# Side-chain substitutions in a minibinder against 3-oxoacyl-ACP reductase

The target is 3-oxoacyl-[acyl-carrier protein] reductase from Actinomycetes.

Target sequence: MRTVAKDRGPIEALILSHAHGVESGILDTTAESLDLHLAVNVRASMLLIAEFARQVPSTGGAIVAMTSDHATGNLPYGASKGALDRIVISAARELGPSGVSANVVNPGPIDTGWMDDETRNSVAEYTPLGRLGTPRDIGGVVSFLVSQEGRWVSGQLLQTDGAYSARY

Starting binder: SDDLVQYERPDGKVAPVLVLPIDDLPARITIVVQNDPDSEDDPVVVLIFSREERRIVERVPVEEFLQ

The predicted pose of the binder on its target:
């Protein structure tokens, strides 16, 4: 990250949208599968945040990471995303003096194009805003968070899910 | 289109989960970390976006980038 900052100027935004996810639970998660979830979702993210912080300009910057609360039937994924949440929220506190905001975004159910019509209709009916989110809906929030206008939002988990998670 | 599409690969399937219009990225240099949609092995890549050039100027595997 330091070489890029030297050659191209300082890096002011870091967007972590990568993940590894393979379904398993308590009894069928292998050490190898768990290690891979931790290496991709936790270790890489933490090291990238540290590298970003070492080069951020005096004017500050923004970090946004994509998270999830999906753990049922997907336990190593959900556990690793929980660890990611703690890392990013702690980074907001530690890097605030450097002018860095840091947040996690939970997108809720997103229509990726692979969802069958029965599932799509069920999720839309359950969601108070009456539809699934789109990748563009989430992009609008992320763009705001990395902008100057979004800098006061820091240390937060944002549920950008059409109120999906707010149901009784 | 001038959109920066982000991909995840849950369960070995590549899916777009985030779309960033490049005109909405205010930072001069933005780093975006995503799954590589063109790989079967689900590698993670670091993309370096330049607002001035309006494009990804570098693409580096995350393990190489962190060395």
């Amino acid at each position: 990250m330091r070489t890029v900052a030297k050659d191209r100027g300082p890096i002011e935004a870091l967007i972590l949208s990568h993940a590894h996810g393979v379904e398993s639970g308590i009894l069928d998660t292998t050490a190898e599968s768990l290690d891979l979830h931790l290496a991709v979702n936790v270790r890489a993210s933490m090291l990238l945040i540290a590298e970003f912080a070492r080069q951020v300009p005096s004017t500050g910057g923004a970090i946004v990471a994509m998270t999830s609360d999906h753990a049922t039937g997907n336990l190593p994924y959900g556990a690793s995303k929980g660890a990611l949440d703690r890392i990013v929220i702690s980074a907001a506190r530690e890097l605030g003096p450097s002018g860095v905001s840091a947040n996690v975004v939970n997108p809720g159910p997103i229509d990726t194009g692979w969802m069958d019509d029965e599932t799509r209709n069920s999720v839309a009916e359950y969601t108070p805003l009456g539809r699934l989110g789109t990748p563009r809906d989430i992009g609008g929030v992320v763009s705001f968070l990395v902008s100057q206008e979004g800098r006061w939002v820091s240390g937060q988990l944002l549920q950008t899910d059409g109120a999906y998670s707010a149901r009784y | 289109s001038d959109d920066l599409v982000q991909y995840e690969r849950p369960d070995g399937k590549v899916a777009p989960v985030l779309v960033l219009p490049i005109d909405d990225l205010p930072a001069r240099i933005t780093i975006v970390v995503q799954n590589d949609p063109d790989s079967e092995d689900d590698p993670v890549v670091v993309l370096i976006f330049s607002r001035e050039e309006r494009r990804i100027v570098e693409r580096v595997p995350v393990e190489e980038f962190l060395q």

All structures and outcomes here are computed predictions, with no experimental check.

## 1. Binder positions 18 and 66

The starting binder is the first template, and only a variant that improves on the template replaces it. This one has isoleucine in place of Leu18, which touches target Ile138 and Val142, and alanine in place of Leu66, which touches target Leu47 and Leu48.

According to the structural model, the pair greatly decreases binding. Ile18 keeps both partners and adds target Met66 and Gly139, while Ala66 loses contact. The lost leucine packing is the likelier cause, though neither substitution is tested alone.

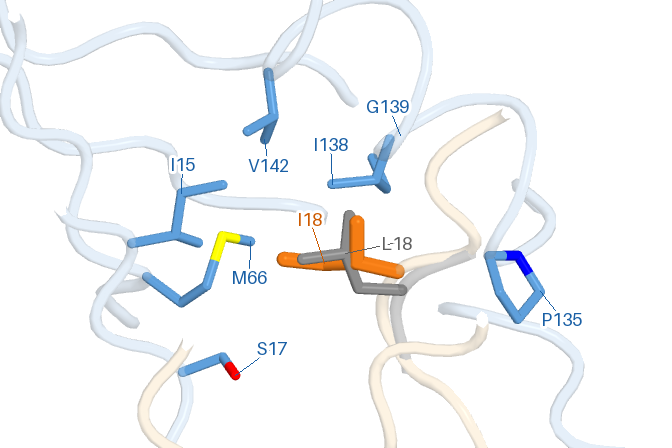
Isoleucine (orange) in place of Leu18 (gray), with target residues including Met66, Ile138 and Val142 in blue. Here and below, any dashes link polar atoms that lie close in one sampled model; only those that persist from model to model count as bonds in the text.

## 2. Binder positions 11, 15, 34 and 42

Glutamate goes in place of Asp11 and Asp42, glutamine in place of Ala15, and methionine in place of Gln34. Only Ala15 makes substantial contact, with target Thr112 and Trp114.

In this variant, predicted recognition of the target is intact. Gln15 keeps only Thr112, and Glu11 approaches the like-charged target Glu23. These positions seem tolerant.

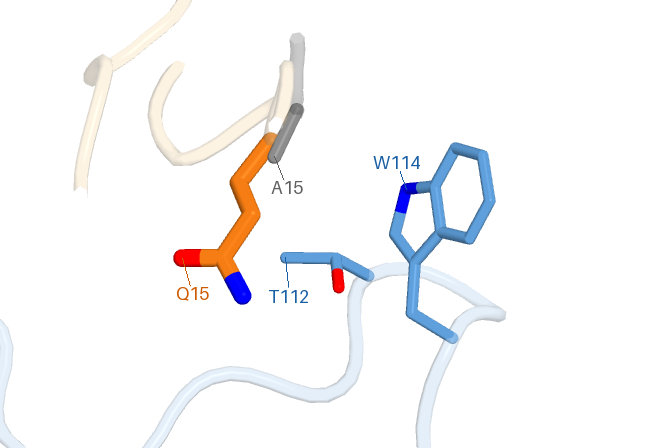
Glutamine in place of Ala15, beside target Thr112 and Trp114.

## 3. Binder positions 48 and 53

Here we have valine in place of Ile48, which touches target Val4, and alanine in place of Glu53, which forms a salt bridge with target Arg8.

The predicted consequence is preserved binding. Val48 still reaches Val4, and the lost salt bridge appears dispensable.

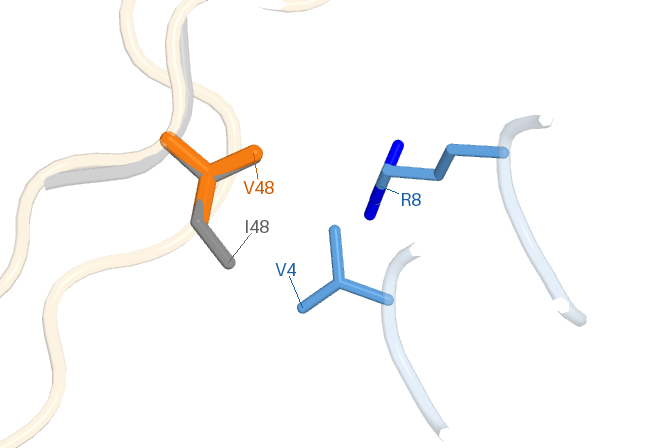
Valine in place of Ile48, near target Val4 and Arg8.

## 4. Binder positions 8 and 34

Threonine goes in place of Glu8, which rests against target Ala19, and tyrosine in place of Gln34, which grazes target Ser17 and His18.

According to the model, binding is essentially unaffected. Both new side chains only skim the target, so they probably contribute little.

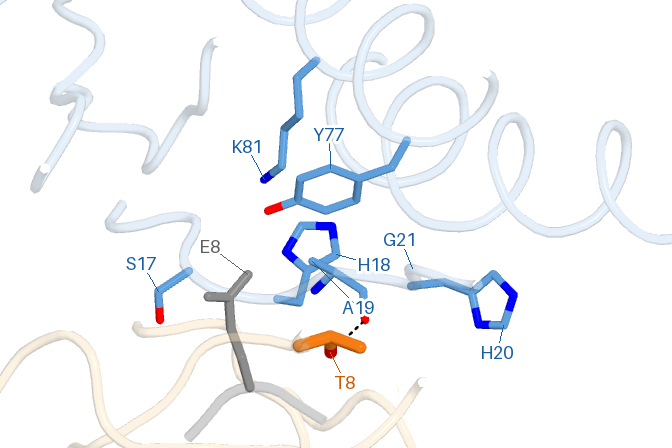
Threonine in place of Glu8, near target Ala19 and Tyr77.

## 5. Binder positions 26 and 32

This variant has phenylalanine in place of Pro26, which touches target Val146 and Ser147, and glutamine in place of Val32, which touches target Ile15.

Predicted recognition is poorer. Phe26 keeps only Ser147. Gln32 gains a hydrogen bond to target Ser17, but sets a polar amide against nonpolar Ile15, a plausible cost. Binder Asp3 also loses its salt bridge to target Arg136.

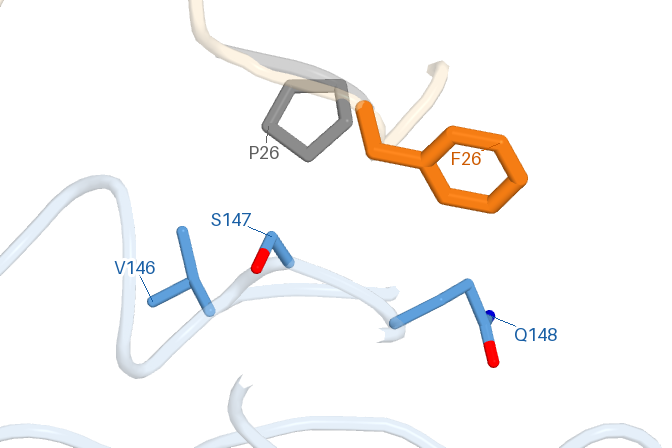
Phenylalanine in place of Pro26, beside target Val146 and Ser147.

## 6. Binder positions 24 and 29

Arginine goes in place of Asp24, which brushes target Ser143, and glutamine in place of Ile29, which lies against target Arg8 and Ile11 and pairs its backbone with target Glu12.

The modelled consequence is strengthened binding, and this becomes the template. Gln29 keeps those contacts and adds hydrogen bonds to the backbone of target Arg8 and Gly9. Arg24 stays marginal, so the amide's grip on this loop is the likelier explanation.

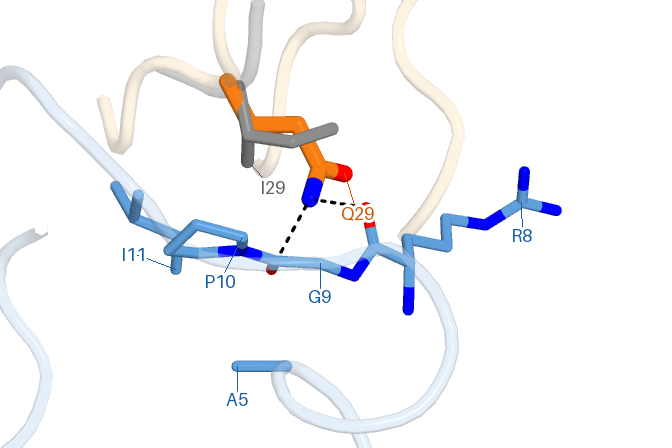
Glutamine in place of Ile29, with target Arg8, Gly9 and Ile11.

## 7. Binder positions 3, 21, 30 and 58

The substitutions are methionine in place of Asp3, leucine in place of Pro21, tryptophan in place of Thr30 and aspartate in place of Glu58. The old residues contact target Arg136, Ser143, Ala13 with Ile15, and Val4, respectively.

According to the model, binding decreases sharply. Met3 loses the salt bridge and Trp30 loses Ile15. These losses may outweigh Leu21's backbone hydrogen bond to Ser143 and Asp58's salt bridge to target Arg2.

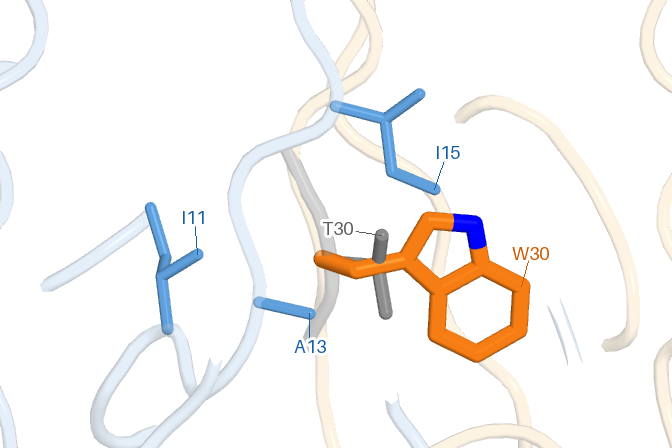
Tryptophan in place of Thr30, near target Ala13 and Ile15.

## 8. Binder position 60

The sole substitution is proline in place of Val60, a strand residue with no lasting target contact.

Predicted recognition is far poorer. Pro60 makes no contact either, but binder Val62 leaves target Leu48 and binder Leu66 leaves target Leu47. Proline lacks a backbone NH and restricts the chain, so it may distort the strand and misplace the following helix.

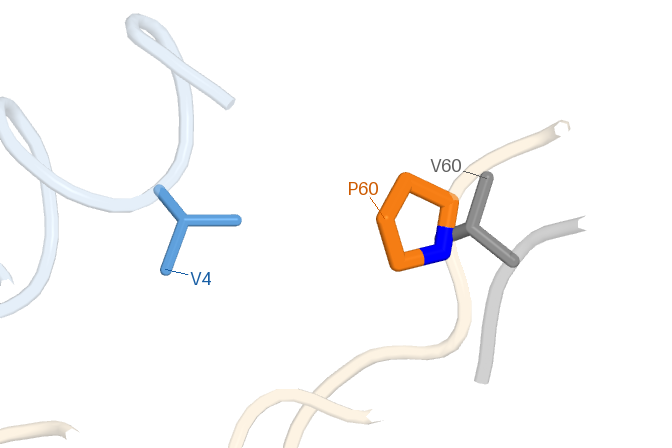
Proline in place of Val60, with target Val4.

## 9. Binder positions 3, 6, 31 and 64

Asparagine goes in place of Asp3, arginine in place of Gln6, alanine in place of Ile31 and glutamine in place of Glu64. Asp3 pairs with target Arg136, and Ile31 nestles against target Ile11 and Leu14. The other two make little or no contact.

The expected consequence is weakened binding. Ala31 keeps its backbone hydrogen bonds but loses the packing, and Asn3 reduces the salt bridge to a hydrogen bond. Either could be responsible.

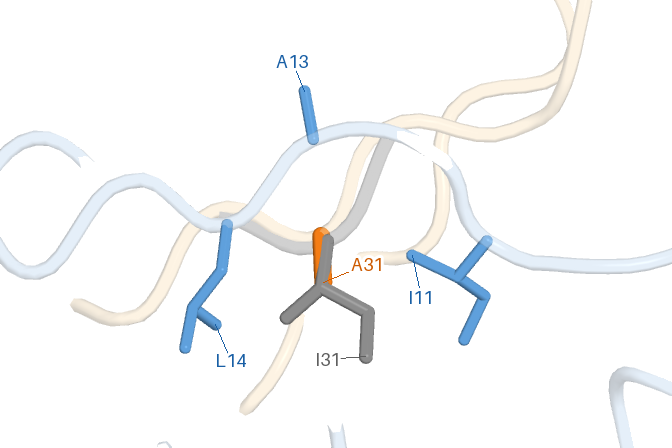
Alanine in place of Ile31, near target Ile11 and Leu14.

## 10. Binder positions 19 and 29

This variant has glutamate in place of Val19, which contacts target Pro135 and Arg136, and threonine in place of Gln29, which hydrogen-bonds to the backbone of target Arg8 and Gly9.

According to the model, binding decreases. Glu19 keeps the same partners, but Thr29 loses both side-chain hydrogen bonds, probably because it is too short to reach.

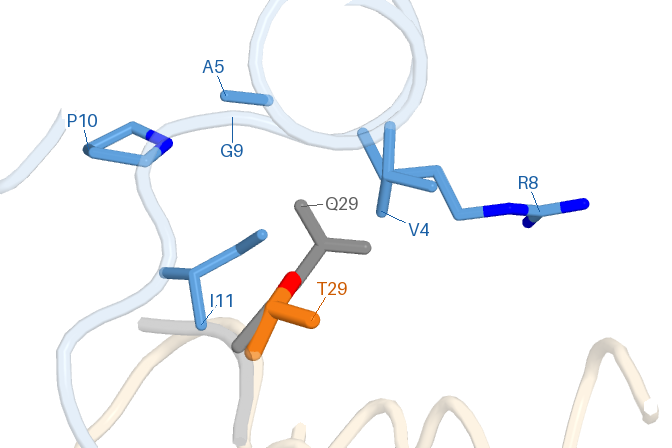
Threonine in place of Gln29, with target Arg8, Gly9 and Ile11.

## 11. Binder position 26

Arginine goes in place of Pro26, which now touches target Glu12, Ala13 and Val146.

Predicted recognition is intact. Arg26 makes no persistent contact, while binder Arg28 gains a salt bridge to Glu12, perhaps compensating. Proline is evidently not essential, which points tentatively to Gln32 as the problem in variant 5.

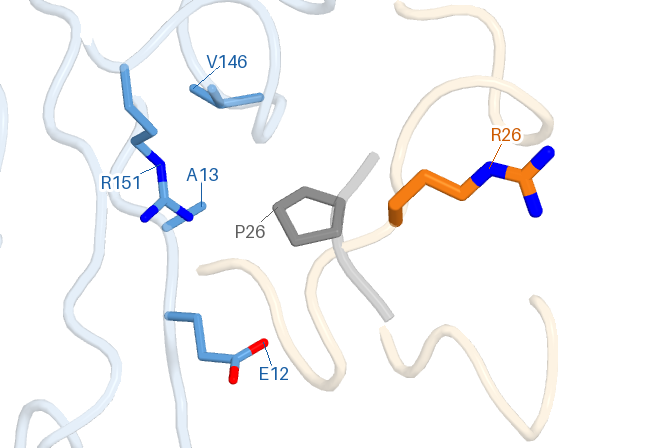
Arginine in place of Pro26, near target Glu12, Ala13 and Val146.

## 12. Binder positions 31, 42, 57 and 58

We have phenylalanine in place of Ile31, arginine in place of Asp42, isoleucine in place of Val57 and glutamine in place of Glu58. Ile31 touches target Ile11 and Leu14, Val57 target Arg8, and Glu58 target Val4, while Asp42 makes no steady contact.

The predicted consequence is preserved binding. Phe31 and Ile57 keep their predecessors' partners, and Gln58 hydrogen-bonds to Arg8. The site around position 31 apparently has room for a ring.

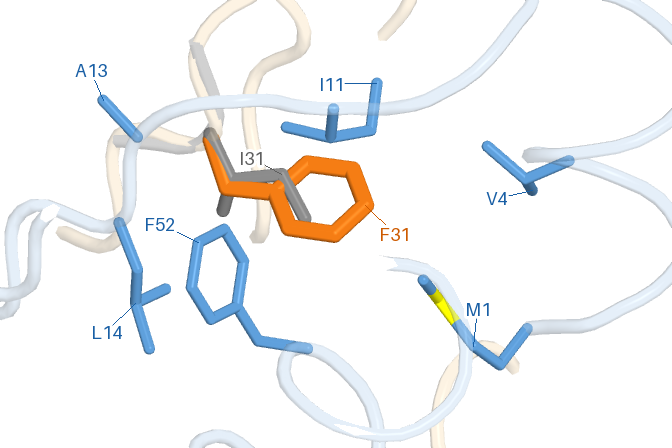
Phenylalanine in place of Ile31, beside target Ile11 and Leu14.

## 13. Binder positions 9, 18, 28 and 32

Lysine goes in place of Arg9 and Arg28, alanine in place of Leu18, and leucine in place of Val32. Arg9 grazes target Ala19 and Gly21, and Arg28 touches target Pro10, Glu12 and Pro57. Leu18 meets target Ile138, Gly139 and Val142, and Val32 meets target Ile15.

According to the model, binding increases, making this the template. Lys9 and binder Gly12 form backbone hydrogen bonds with Gly21, and Lys28 forms one with Glu12. Leu32 stays on Ile15, while Ala18 keeps only Ile138. The added backbone bonds may help, but no single substitution can be credited.

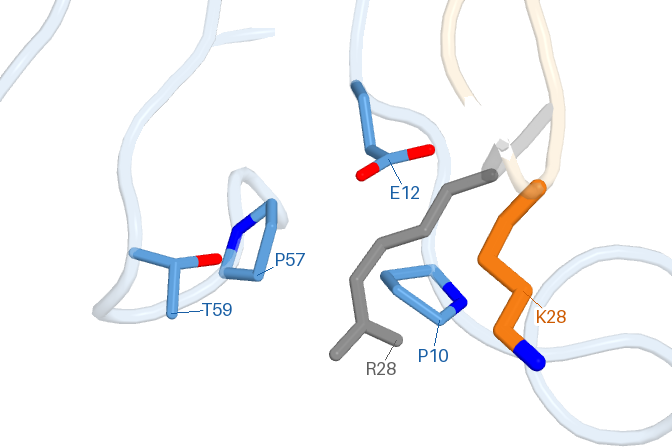
Lysine in place of Arg28, near target Pro10, Glu12 and Pro57.

## 14. Binder positions 3, 9, 11 and 16

The substitutions are glutamine in place of Asp3, tyrosine in place of Lys9, threonine in place of Asp11 and tryptophan in place of Pro16. The old residues sit by target Arg136, Gly21, Glu23 and Pro135, respectively.

Predicted recognition is poorer. Trp16 reaches target Ser17, Met66 and Ile110, but the Arg136 salt bridge and the backbone bonds to Gly21 disappear, which may cost more.

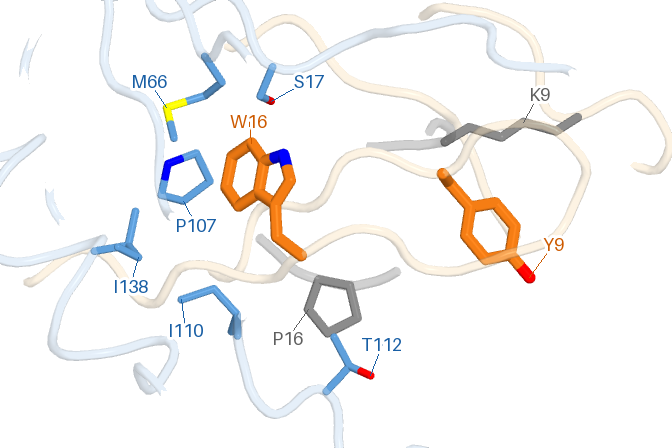
Tryptophan in place of Pro16 and tyrosine in place of Lys9, with the old binder laid onto the new pose and target residues including Ser17, Met66 and Ile110.

## 15. Binder position 31

Leucine goes in place of Ile31, which touches target Ile11 and Leu14.

The modelled consequence is preserved binding. Leu31 keeps the packing and the backbone bonds, suggesting that hydrophobic bulk matters more here than exact shape.

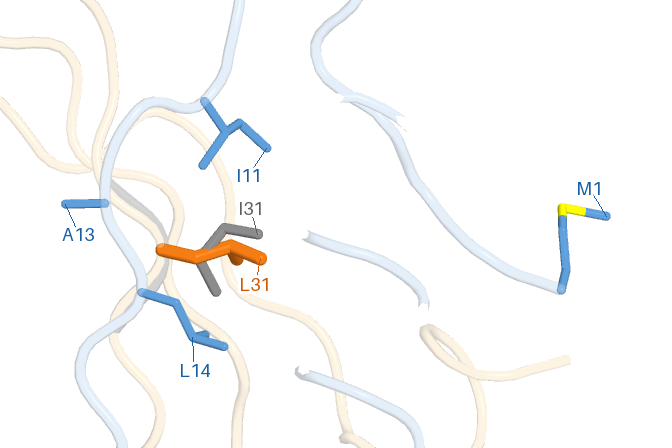
Leucine in place of Ile31, beside target Ile11 and Leu14.

## 16. Binder position 10

This variant has isoleucine in place of the binder's Pro10, which rests on target Tyr77.

According to the model, binding increases, and this becomes the template. Ile10 stays on Tyr77, while binder Asp11 takes over the backbone pairing with target Gly21 and hydrogen-bonds to the backbone of target Glu23. Removing proline's constraint may let the turn settle more favorably.

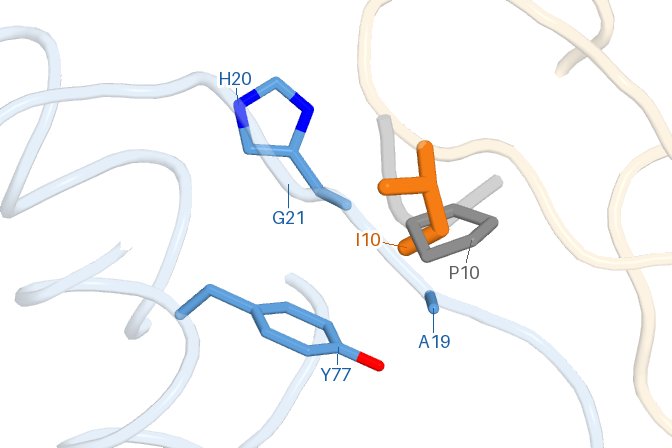
Isoleucine in place of Pro10, near target Gly21 and Tyr77.

## 17. Binder positions 3, 8, 18 and 21

Proline goes in place of Asp3, phenylalanine in place of Glu8, leucine in place of Ala18 and isoleucine in place of Pro21. Asp3 pairs with target Arg136 and Ala18 touches target Ile138, while Glu8 and Pro21 make only glancing contact.

Predicted recognition is far poorer. The pose shifts: Ile21 now pairs with target Pro135, Leu18 leaves Ile138, and binder Ile10 leaves target Tyr77. Phe8 gains packing, but the salt bridge is gone. The strand seems to have slipped out of register.

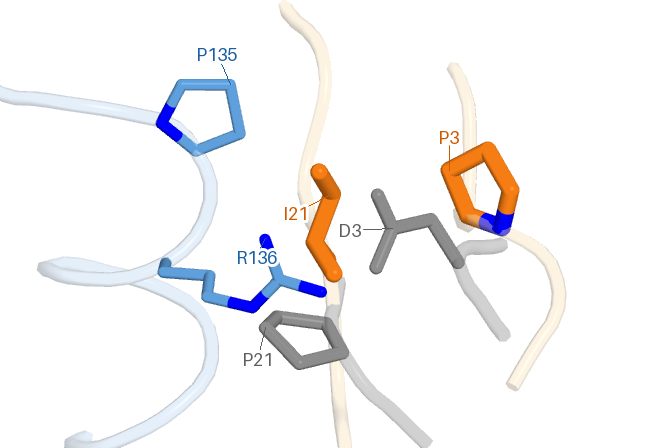
Isoleucine in place of Pro21 and proline in place of Asp3, with the old binder laid onto the new pose, near target Pro135 and Arg136.

## 18. Binder position 8

The only substitution is phenylalanine in place of Glu8, which skims target Ser17, Ala19 and Tyr77.

The predicted consequence is preserved binding. Phe8 rests on Ala19 without evident benefit, so the previous variant's decline probably stems from its other substitutions.

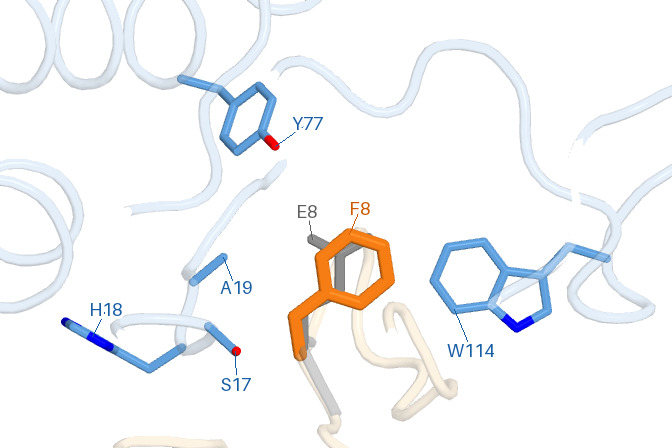
Phenylalanine in place of Glu8, near target Ala19 and Tyr77.

## What this target wants from a binder

The best design is variant 16, predicted to bind far better than the start, with a confidently modelled interface. It carries Lys9, Ile10, Ala18, Arg24, Lys28, Gln29 and Leu32.

Final binder: SDDLVQYEKIDGKVAPVAVLPIDRLPAKQTILVQNDPDSEDDPVVVLIFSREERRIVERVPVEEFLQ

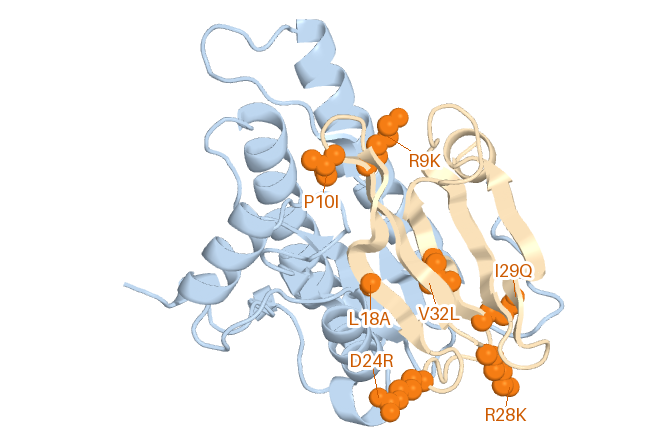
The final complex, with the target pale blue, the binder pale orange and side chains that differ from the start as orange spheres.

The predictions favor a binder strand, residues 29 to 33, that pairs its backbone with the target from Pro10 to His18. On it they favor glutamine at 29 to reach the target's loop backbone, a sizeable hydrophobe at 31 (isoleucine, leucine or phenylalanine), and an aliphatic residue at 32 against target Ile15.

Elsewhere on the binder, they favor isoleucine over proline at 10, against target Tyr77, and nonpolar residues at 62, 65 and 66 around target Leu48. Binder residues 18 to 20 cover the target helix from Pro135 to Val142, where alanine suffices at 18. Aspartate at 3, paired with target Arg136, looks worth keeping: every variant replacing it fares worse, though none replaces it alone. Binder positions 8, 26, 34, 42 and 53 appear forgiving.

The clearest thing to avoid is proline at binder position 60. With less certainty, the predictions also disfavor alanine at 31 or 66, threonine at 29, glutamine at 32, and tryptophan at 16 or 30.